# Side-chain replacements in a minibinder against a ChsH2 OB-fold protein

The target was a ChsH2 C-terminal OB-fold domain-containing protein from Thermoprotei.

Target sequence: MVKMFKYYVCEKCGKGYYPKKVRCRCGSTSFKEVIDENAEGKIYTYTIIYVPPKGFTPPIAVAIAEYNGMRFLGKYNGDPGKIKIGEKVRLDTSEDGSILISPIES

Starting binder sequence: SFLEALFVASDYIEDVEEADSDEEMEKIADEVRKKFGGKANFGPPKPAELKRQLIIAIILFIIVQHFY

This is the structural model for those sequences.
Amino acid sequence: MVKMFKYYVCEKCGKGYYPKKVRCRCGSTSFKEVIDENAEGKIYTYTIIYVPPKGFTPPIAVAIAEYNGMRFLGKYNGDPGKIKIGEKVRLDTSEDGSILISPIES
Amino acid sequence: SFLEALFVASDYIEDVEEADSDEEMEKIADEVRKKFGGKANFGPPKPAELKRQLIIAIILFIIVQHFY
């Protein structure tokens, strides 16, 4: 199954968003959909949740990846104990609509 | 839900990214703590060049925890 990262870019200022916003911070309401089937970025920052609410096996890592000068929030799909700022990752849009951030190299 | 956390967190994170000073970033984090009841306690502060990354991580933790 082909994996892909889908996100939205403001057509006026070029700022990227996921999920789609009604209005960009620049005031524009015009966005284009962008798809990258090999979206590579790196961990910008993260947090570890040791006592998550229902439905998750602790601990989980929630991260922001920097991709093409944009920053996207997602769930880290690797070992929460090994996540590092600057780690190379790929971004994919999950079926539930969230972003999955996966390490590229071991 | 995680999607709700994404919506709420993205606005605060964007505010921190646009902040011009450490003081402004800390104000935003305090607002998040006050509004969402955050209990995040990270270790010693990182060097100043990582301050924005640390504050965003704190905000992310508080909001994700609140909506999960």

All structures and binding effects were predicted computationally, and none was measured.

## Step 1: S10Q

S10Q replaced a serine in the binder's first helix that had no consistent contact with the target. With glutamine swapped in, the binder was predicted to bind much like the starting design. Gln10 only grazed target Tyr17, Tyr18, Pro19 and Lys21, probably too lightly to matter, and Ser10 was kept.

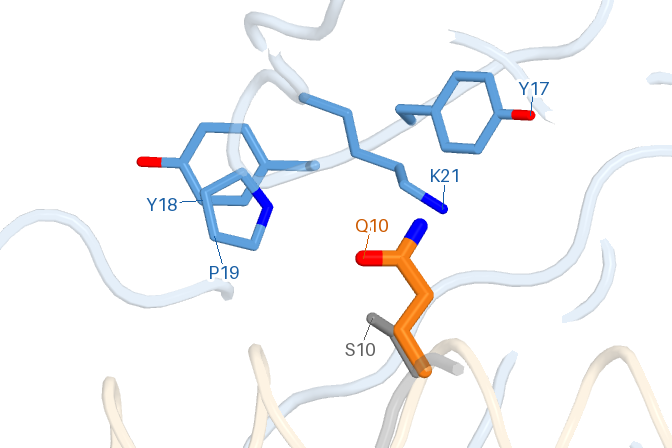
S10Q beside target Tyr17, Tyr18, Pro19 and Lys21, with the old side chain gray, the new one orange and target residues blue. Dashes in these pictures mark polar contacts in a single prediction; some don't hold up in repeat predictions, and the text doesn't count them.

## Step 2: P47E

P47E changed a binder loop proline that also lacked a steady partner. The replacement appeared beneficial to predicted binding and was carried forward. Glu47 hydrogen-bonded to target Tyr46 and the Ile85 backbone and lay against Lys84 and Ile85. Nearby, binder Gly43 paired backbone to backbone with target Ile48, and binder Pro45 settled onto target Tyr46 and Ile85. Glutamate accepts hydrogen bonds that a proline side chain cannot, which probably anchored the loop along the target strand.

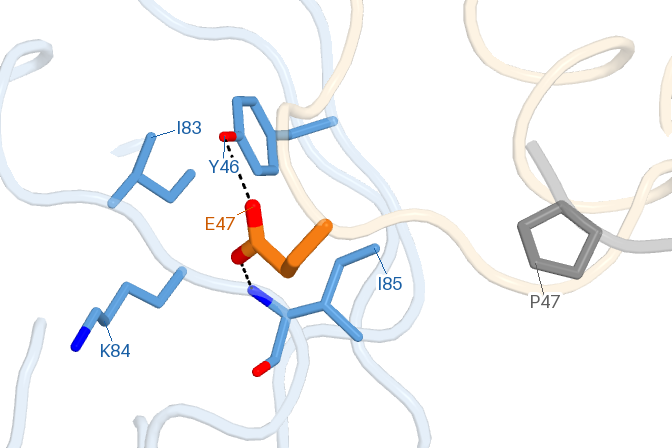
P47E near target Tyr46, Lys84 and Ile85, with the old binder laid onto the new pose.

## Step 3: R52L

R52L removed an arginine in the binder's third helix that brushed target Tyr44 and Arg71. Against the best design so far, it was predicted to leave binding essentially unchanged, and it was not adopted. Leu52 rested on target Tyr44, but binder Ile13 lost contact with target Ile64, possibly cancelling any gain.

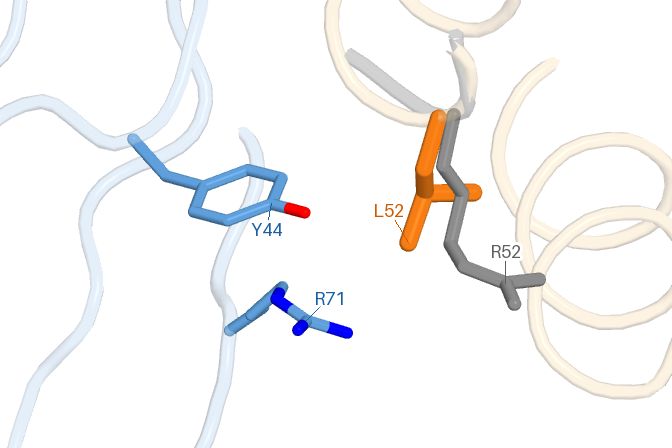
R52L with target Tyr44 and Arg71.

## Step 4: E47Y

E47Y exchanged the loop glutamate that engaged target Tyr46, Lys84 and Ile85. With tyrosine there, the design ended up a weaker predicted binder, so Glu47 stayed. Tyr47 scarcely reached target Ile85, and the glutamate's hydrogen bonds vanished along with the pairing of binder Gly43 to target Ile48. The site seemed to need a well-placed hydrogen-bond acceptor more than aromatic bulk.

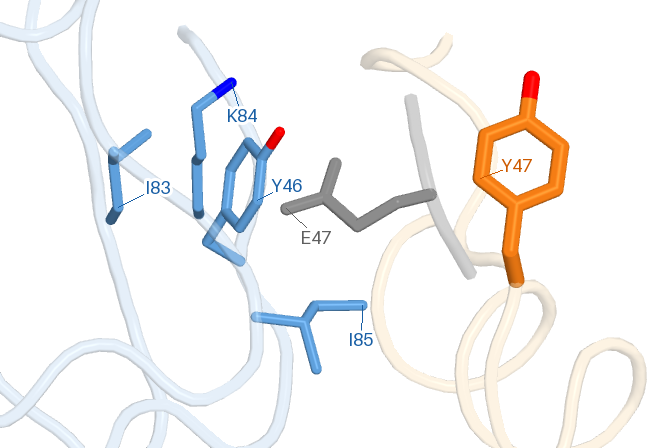
E47Y with target Tyr46, Ile83, Lys84 and Ile85.

## Step 5: I13V

I13V shortened a first-helix side chain that leaned on target Ile64. It appeared inconsequential for modelled binding and was not kept. Val13 still reached Ile64, suggesting that isoleucine's extra carbon contributed little.

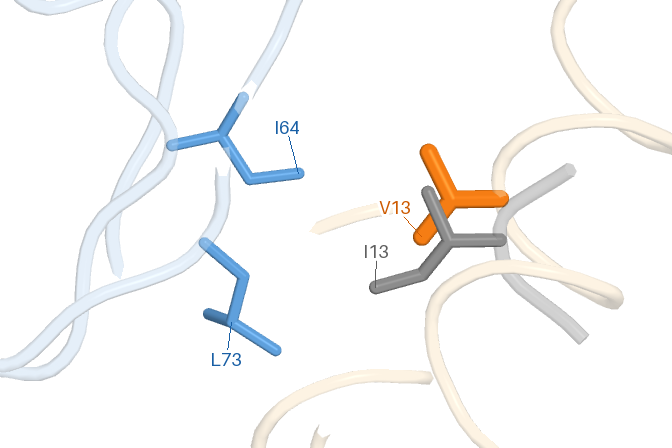
I13V with target Ile64 and Leu73.

## Step 6: Y68V

Y68V altered the binder's last residue, which then lay against target Ile60. Compared with the best design so far, predicted binding was about the same, and Tyr68 remained. Val68 met target Pro53 and Phe56 instead, apparently trading one hydrophobic patch for another of similar value.

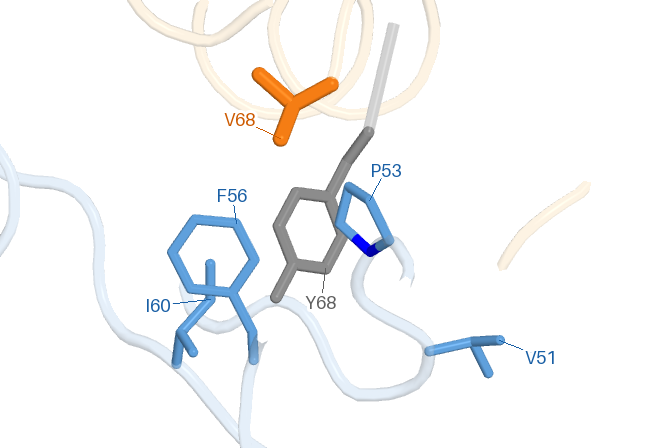
Y68V with target Val51, Pro53, Phe56 and Ile60.

## Step 7: L3Y

L3Y enlarged a first-helix leucine that contacted target Ser98. The swap produced a weaker binder in the predictions and was dropped. Tyr3 touched target Phe56, Asp96 and Ser98, but the binder's distant loop lost its Gly43 backbone pairing and Pro45 packing. Accommodating the ring may have disturbed the fit elsewhere.

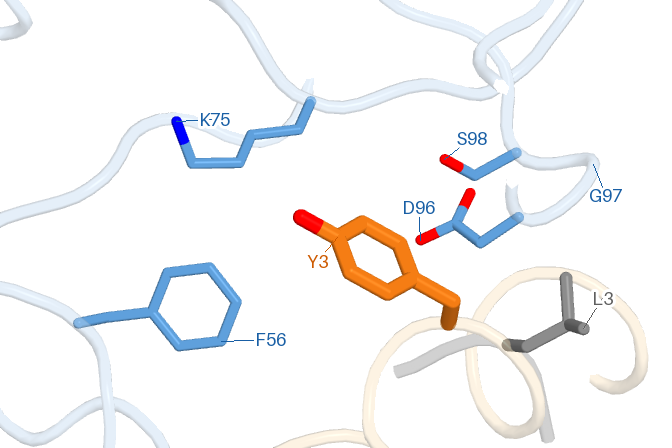
L3Y with target Phe56, Lys75, Asp96 and Ser98.

## Step 8: I56M

I56M replaced a third-helix isoleucine seated on target Thr45 and Ile64. It appeared beneficial to computed binding and joined P47E in the best design so far. Met56 kept the Ile64 contact and reached Tyr44 in place of Thr45, while binder Leu60 moved from target Ile64 to Ala63. The longer, unbranched methionine may have followed this strand surface more easily.

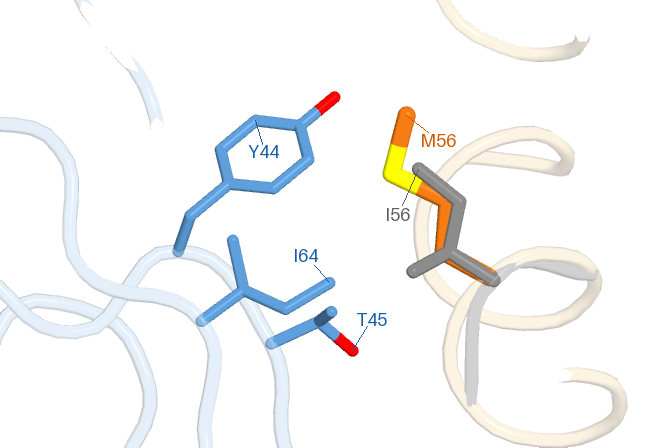
I56M with target Tyr44, Thr45 and Ile64.

## Step 9: G43E

G43E added a side chain to the loop glycine whose backbone hydrogen-bonded to target Thr47 and Ile48. Against the best design so far, it was predicted to make a far poorer binder and was discarded. Glu43 lay on target Tyr50 without those bonds, the pose shifted, and binder Glu47 lost its hold on target Tyr46. Glycine's small size and flexibility probably allowed the loop's close approach to the strand.

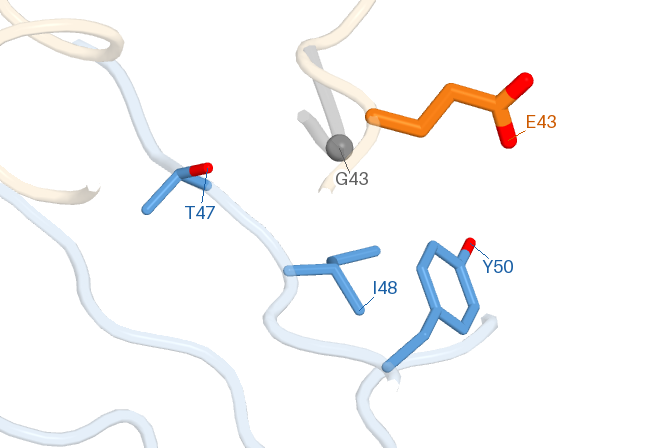
G43E with target Thr47, Ile48 and Tyr50.

## Step 10: L6A

L6A trimmed a first-helix leucine that sat against target Leu73 and Ser98. With alanine swapped in, predicted binding ended up far weaker, and Leu6 was retained. Ala6 only skimmed target Pro19 and Leu73, and binder Gly43 lost its pairing with target Ile48. Leucine's hydrophobic bulk likely helped seat the helix.

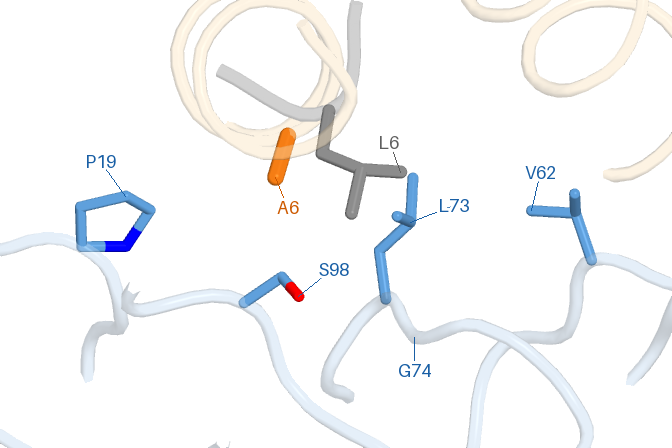
L6A with target Pro19, Val62, Leu73 and Ser98.

## Step 11: E14H

E14H changed a first-helix glutamate that formed salt bridges with target Lys21 and Arg25. It appeared highly detrimental to predicted binding and was rejected. His14 rested on target Tyr17 without either bridge, and binder Gly43 lost its backbone bonds. A mostly neutral histidine presumably could not complement this positively charged patch.

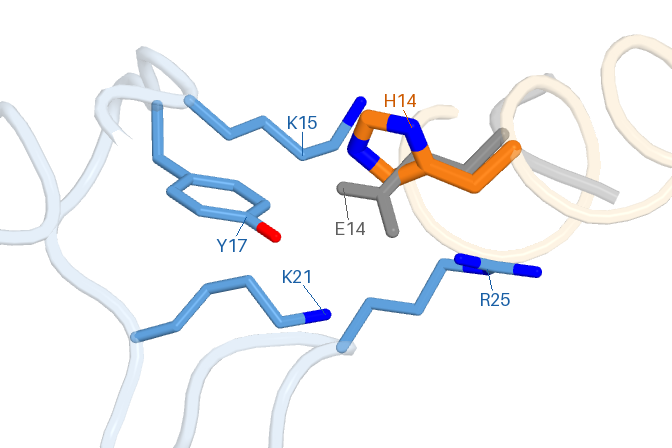
E14H with target Lys15, Tyr17, Lys21 and Arg25.

## Step 12: Y68F

Y68F removed the hydroxyl from the terminal tyrosine, which by now had no stable target contact. Relative to the best design so far, it was predicted to leave binding about level and was not adopted. Phe68 lay against target Ile49 and Ile60, but packing at a presumably mobile chain end seemed to add little.

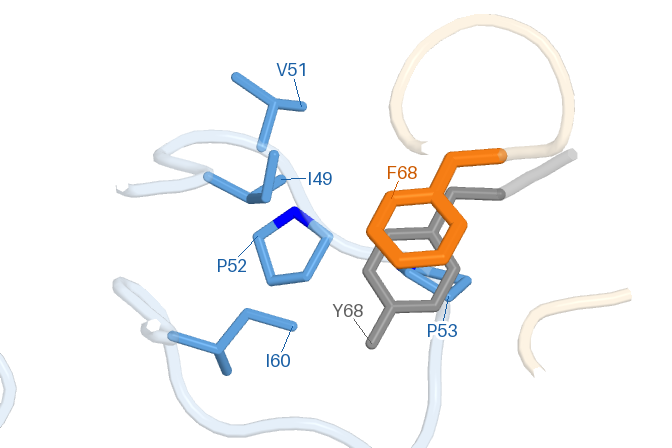
Y68F with target Ile49, Val51, Pro53 and Ile60.

## Step 13: L3Y

L3Y was tried again, now alongside Met56, with binder Leu3 touching target Gly97 and Ser98. The swap gave a far weaker predicted binder, and Leu3 stayed. No reliable pose emerged, so contacts could not explain the result, although it agreed with step 7 in disfavoring tyrosine here.

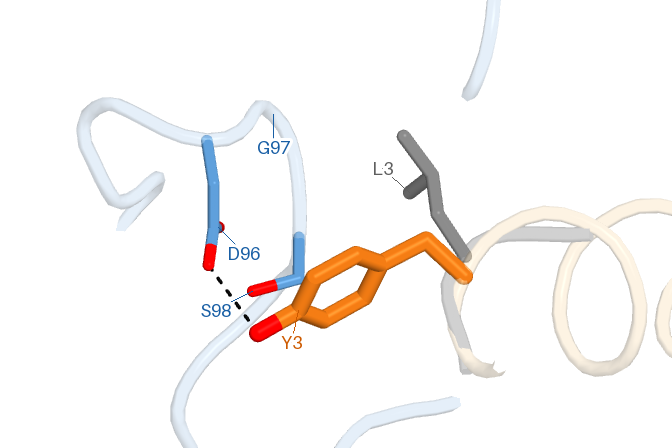
L3Y with target Asp96, Gly97 and Ser98.

## Step 14: Y68S

Y68S put a small polar residue in place of the unengaged terminal tyrosine. It appeared beneficial to modelled binding and was carried forward. Ser68 nestled against target Pro52 and Pro53, and binder Phe2 gained target Pro53, Phe56 and Ile60, although some other first-helix contacts lapsed. Since valine and phenylalanine had made no clear difference, the still smaller serine may have helped by leaving room for Phe2.

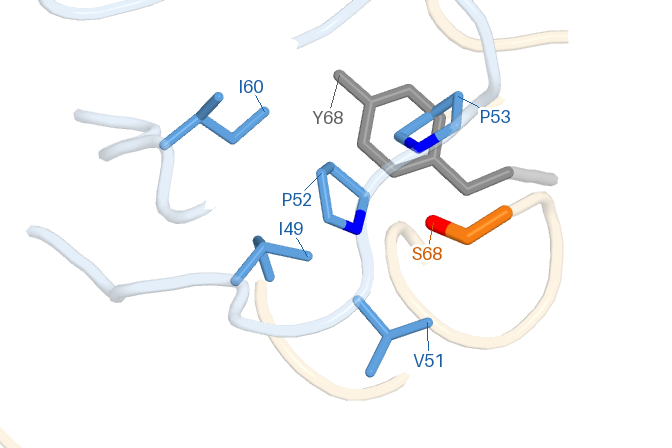
Y68S with target Val51, Pro52, Pro53 and Ile60.

## Step 15: G43E

G43E was repeated in the Ser68 design, where binder Gly43 showed no persistent target contact. Against the best design so far, it was predicted to leave a far poorer binder and was not kept. Glu43 found no partner, the pose moved, and binder Glu47 lost its hydrogen bonds to target Tyr46 and Ile85. Glycine thus seemed to matter for loop shape even when it made no contact itself.

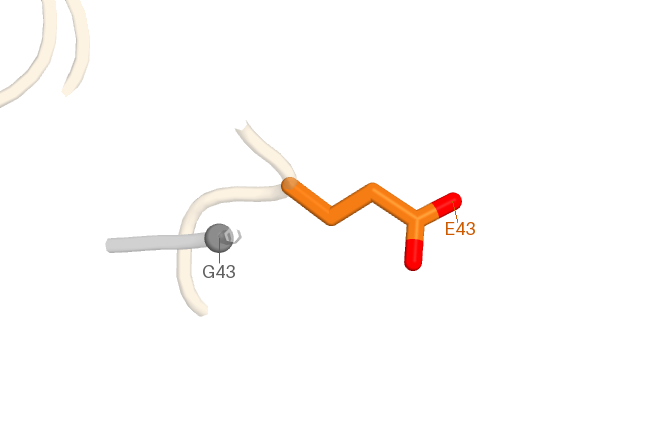
G43E, with no target residue near enough to be drawn.

## Step 16: F61G

F61G removed a third-helix ring that covered target Thr47 and Ile49. With glycine swapped in, the design ended up a stronger predicted binder, and the replacement was kept. Gly61 hardly touched either residue, but binder Asn41 now paired backbones with target Tyr50 and contacted Val51. Removing the ring may have let the loop run farther along the target strand, outweighing the lost packing and glycine's usual cost to a helix.

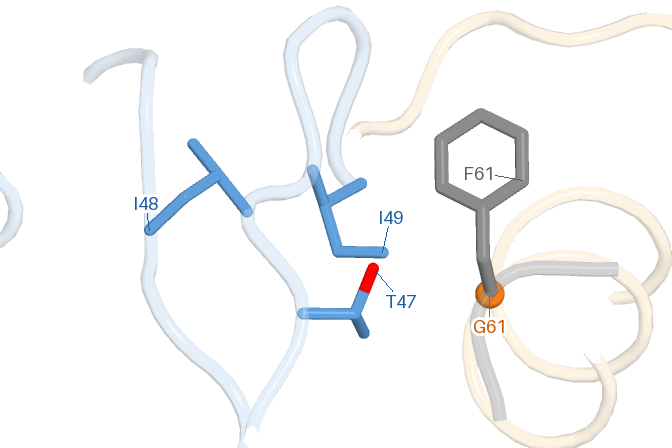
F61G with target Thr47, Ile48 and Ile49.

## Step 17: E18G

E18G removed a first-helix glutamate salt-bridged to target Arg25. It appeared inconsequential for predicted binding and was not adopted. Gly18 made no lasting contact, but the bridge was perhaps redundant, as binder Glu14 and Asp15 also paired with that arginine.

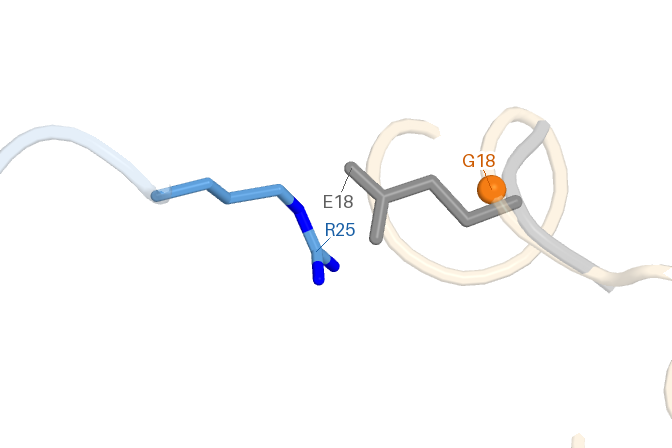
E18G with target Arg25.

## Step 18: Q53A

Q53A shortened a third-helix glutamine that lay against target Tyr44 and Thr45 and hydrogen-bonded to the Tyr44 backbone. Against the best design so far, it was predicted to leave binding much the same, and Gln53 remained. Ala53 still touched Tyr44 and kept the bond from its own backbone to Thr45, so the side-chain hydrogen bond seemed dispensable.

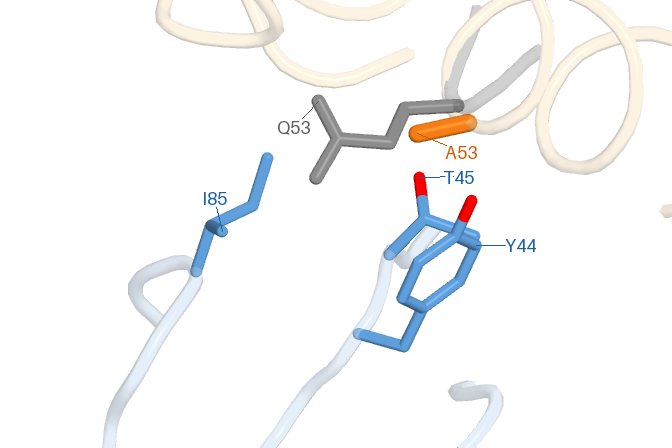
Q53A with target Tyr44, Thr45 and Ile85.

## Step 19: G43K

G43K placed lysine at the loop glycine, whose backbone was again bonded to target Thr47 and Ile48. The swap yielded a weaker predicted binder and was dropped. Lys43 lost those bonds and made no steady contact. Because both charges were disfavored here, the likely cause was the presence of a side chain.

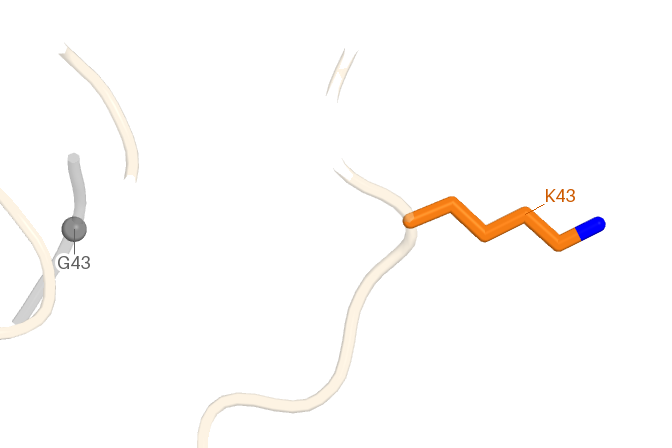
G43K, with the old binder laid onto the new pose and no target residue near enough to be drawn.

## The final design

The best design overall combined P47E, I56M, F61G and Y68S. It was predicted to bind far better than the starting design, and its interface was modelled with confidence.

Final binder sequence: SFLEALFVASDYIEDVEEADSDEEMEKIADEVRKKFGGKANFGPPKEAELKRQLIMAIILGIIVQHFS

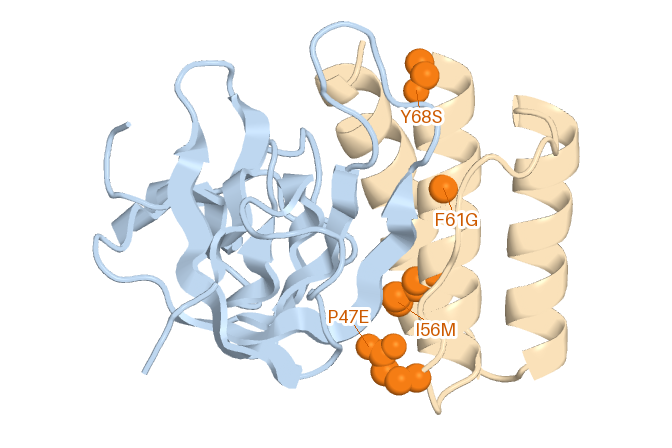
The final complex, with the target pale blue, the binder pale orange and side chains that differ from the start as orange spheres.

## What the target wants from a binder

The predictions favored a binder loop lying backbone to backbone along the target from Tyr46 to Tyr50. Glycine was preferred at binder position 43, and a hydrogen-bonding glutamate at 47. In the third helix, they favored a flexible hydrophobic methionine at 56, against target Tyr44 and Ile64. Small residues did best at binder positions 61 and 68, probably by making room for other parts of the binder.

In the first helix, the predictions favored leucine at positions 3 and 6, although Leu6 showed no steady contact in the final model, and an acidic residue at 14 facing target Lys21 and Arg25. Binder positions 10, 13, 18, 52 and 53 tolerated the replacements tried. The changes to avoid were a charged side chain at 43, tyrosine at 3 or 47, truncation of Leu6 and loss of the charge on Glu14.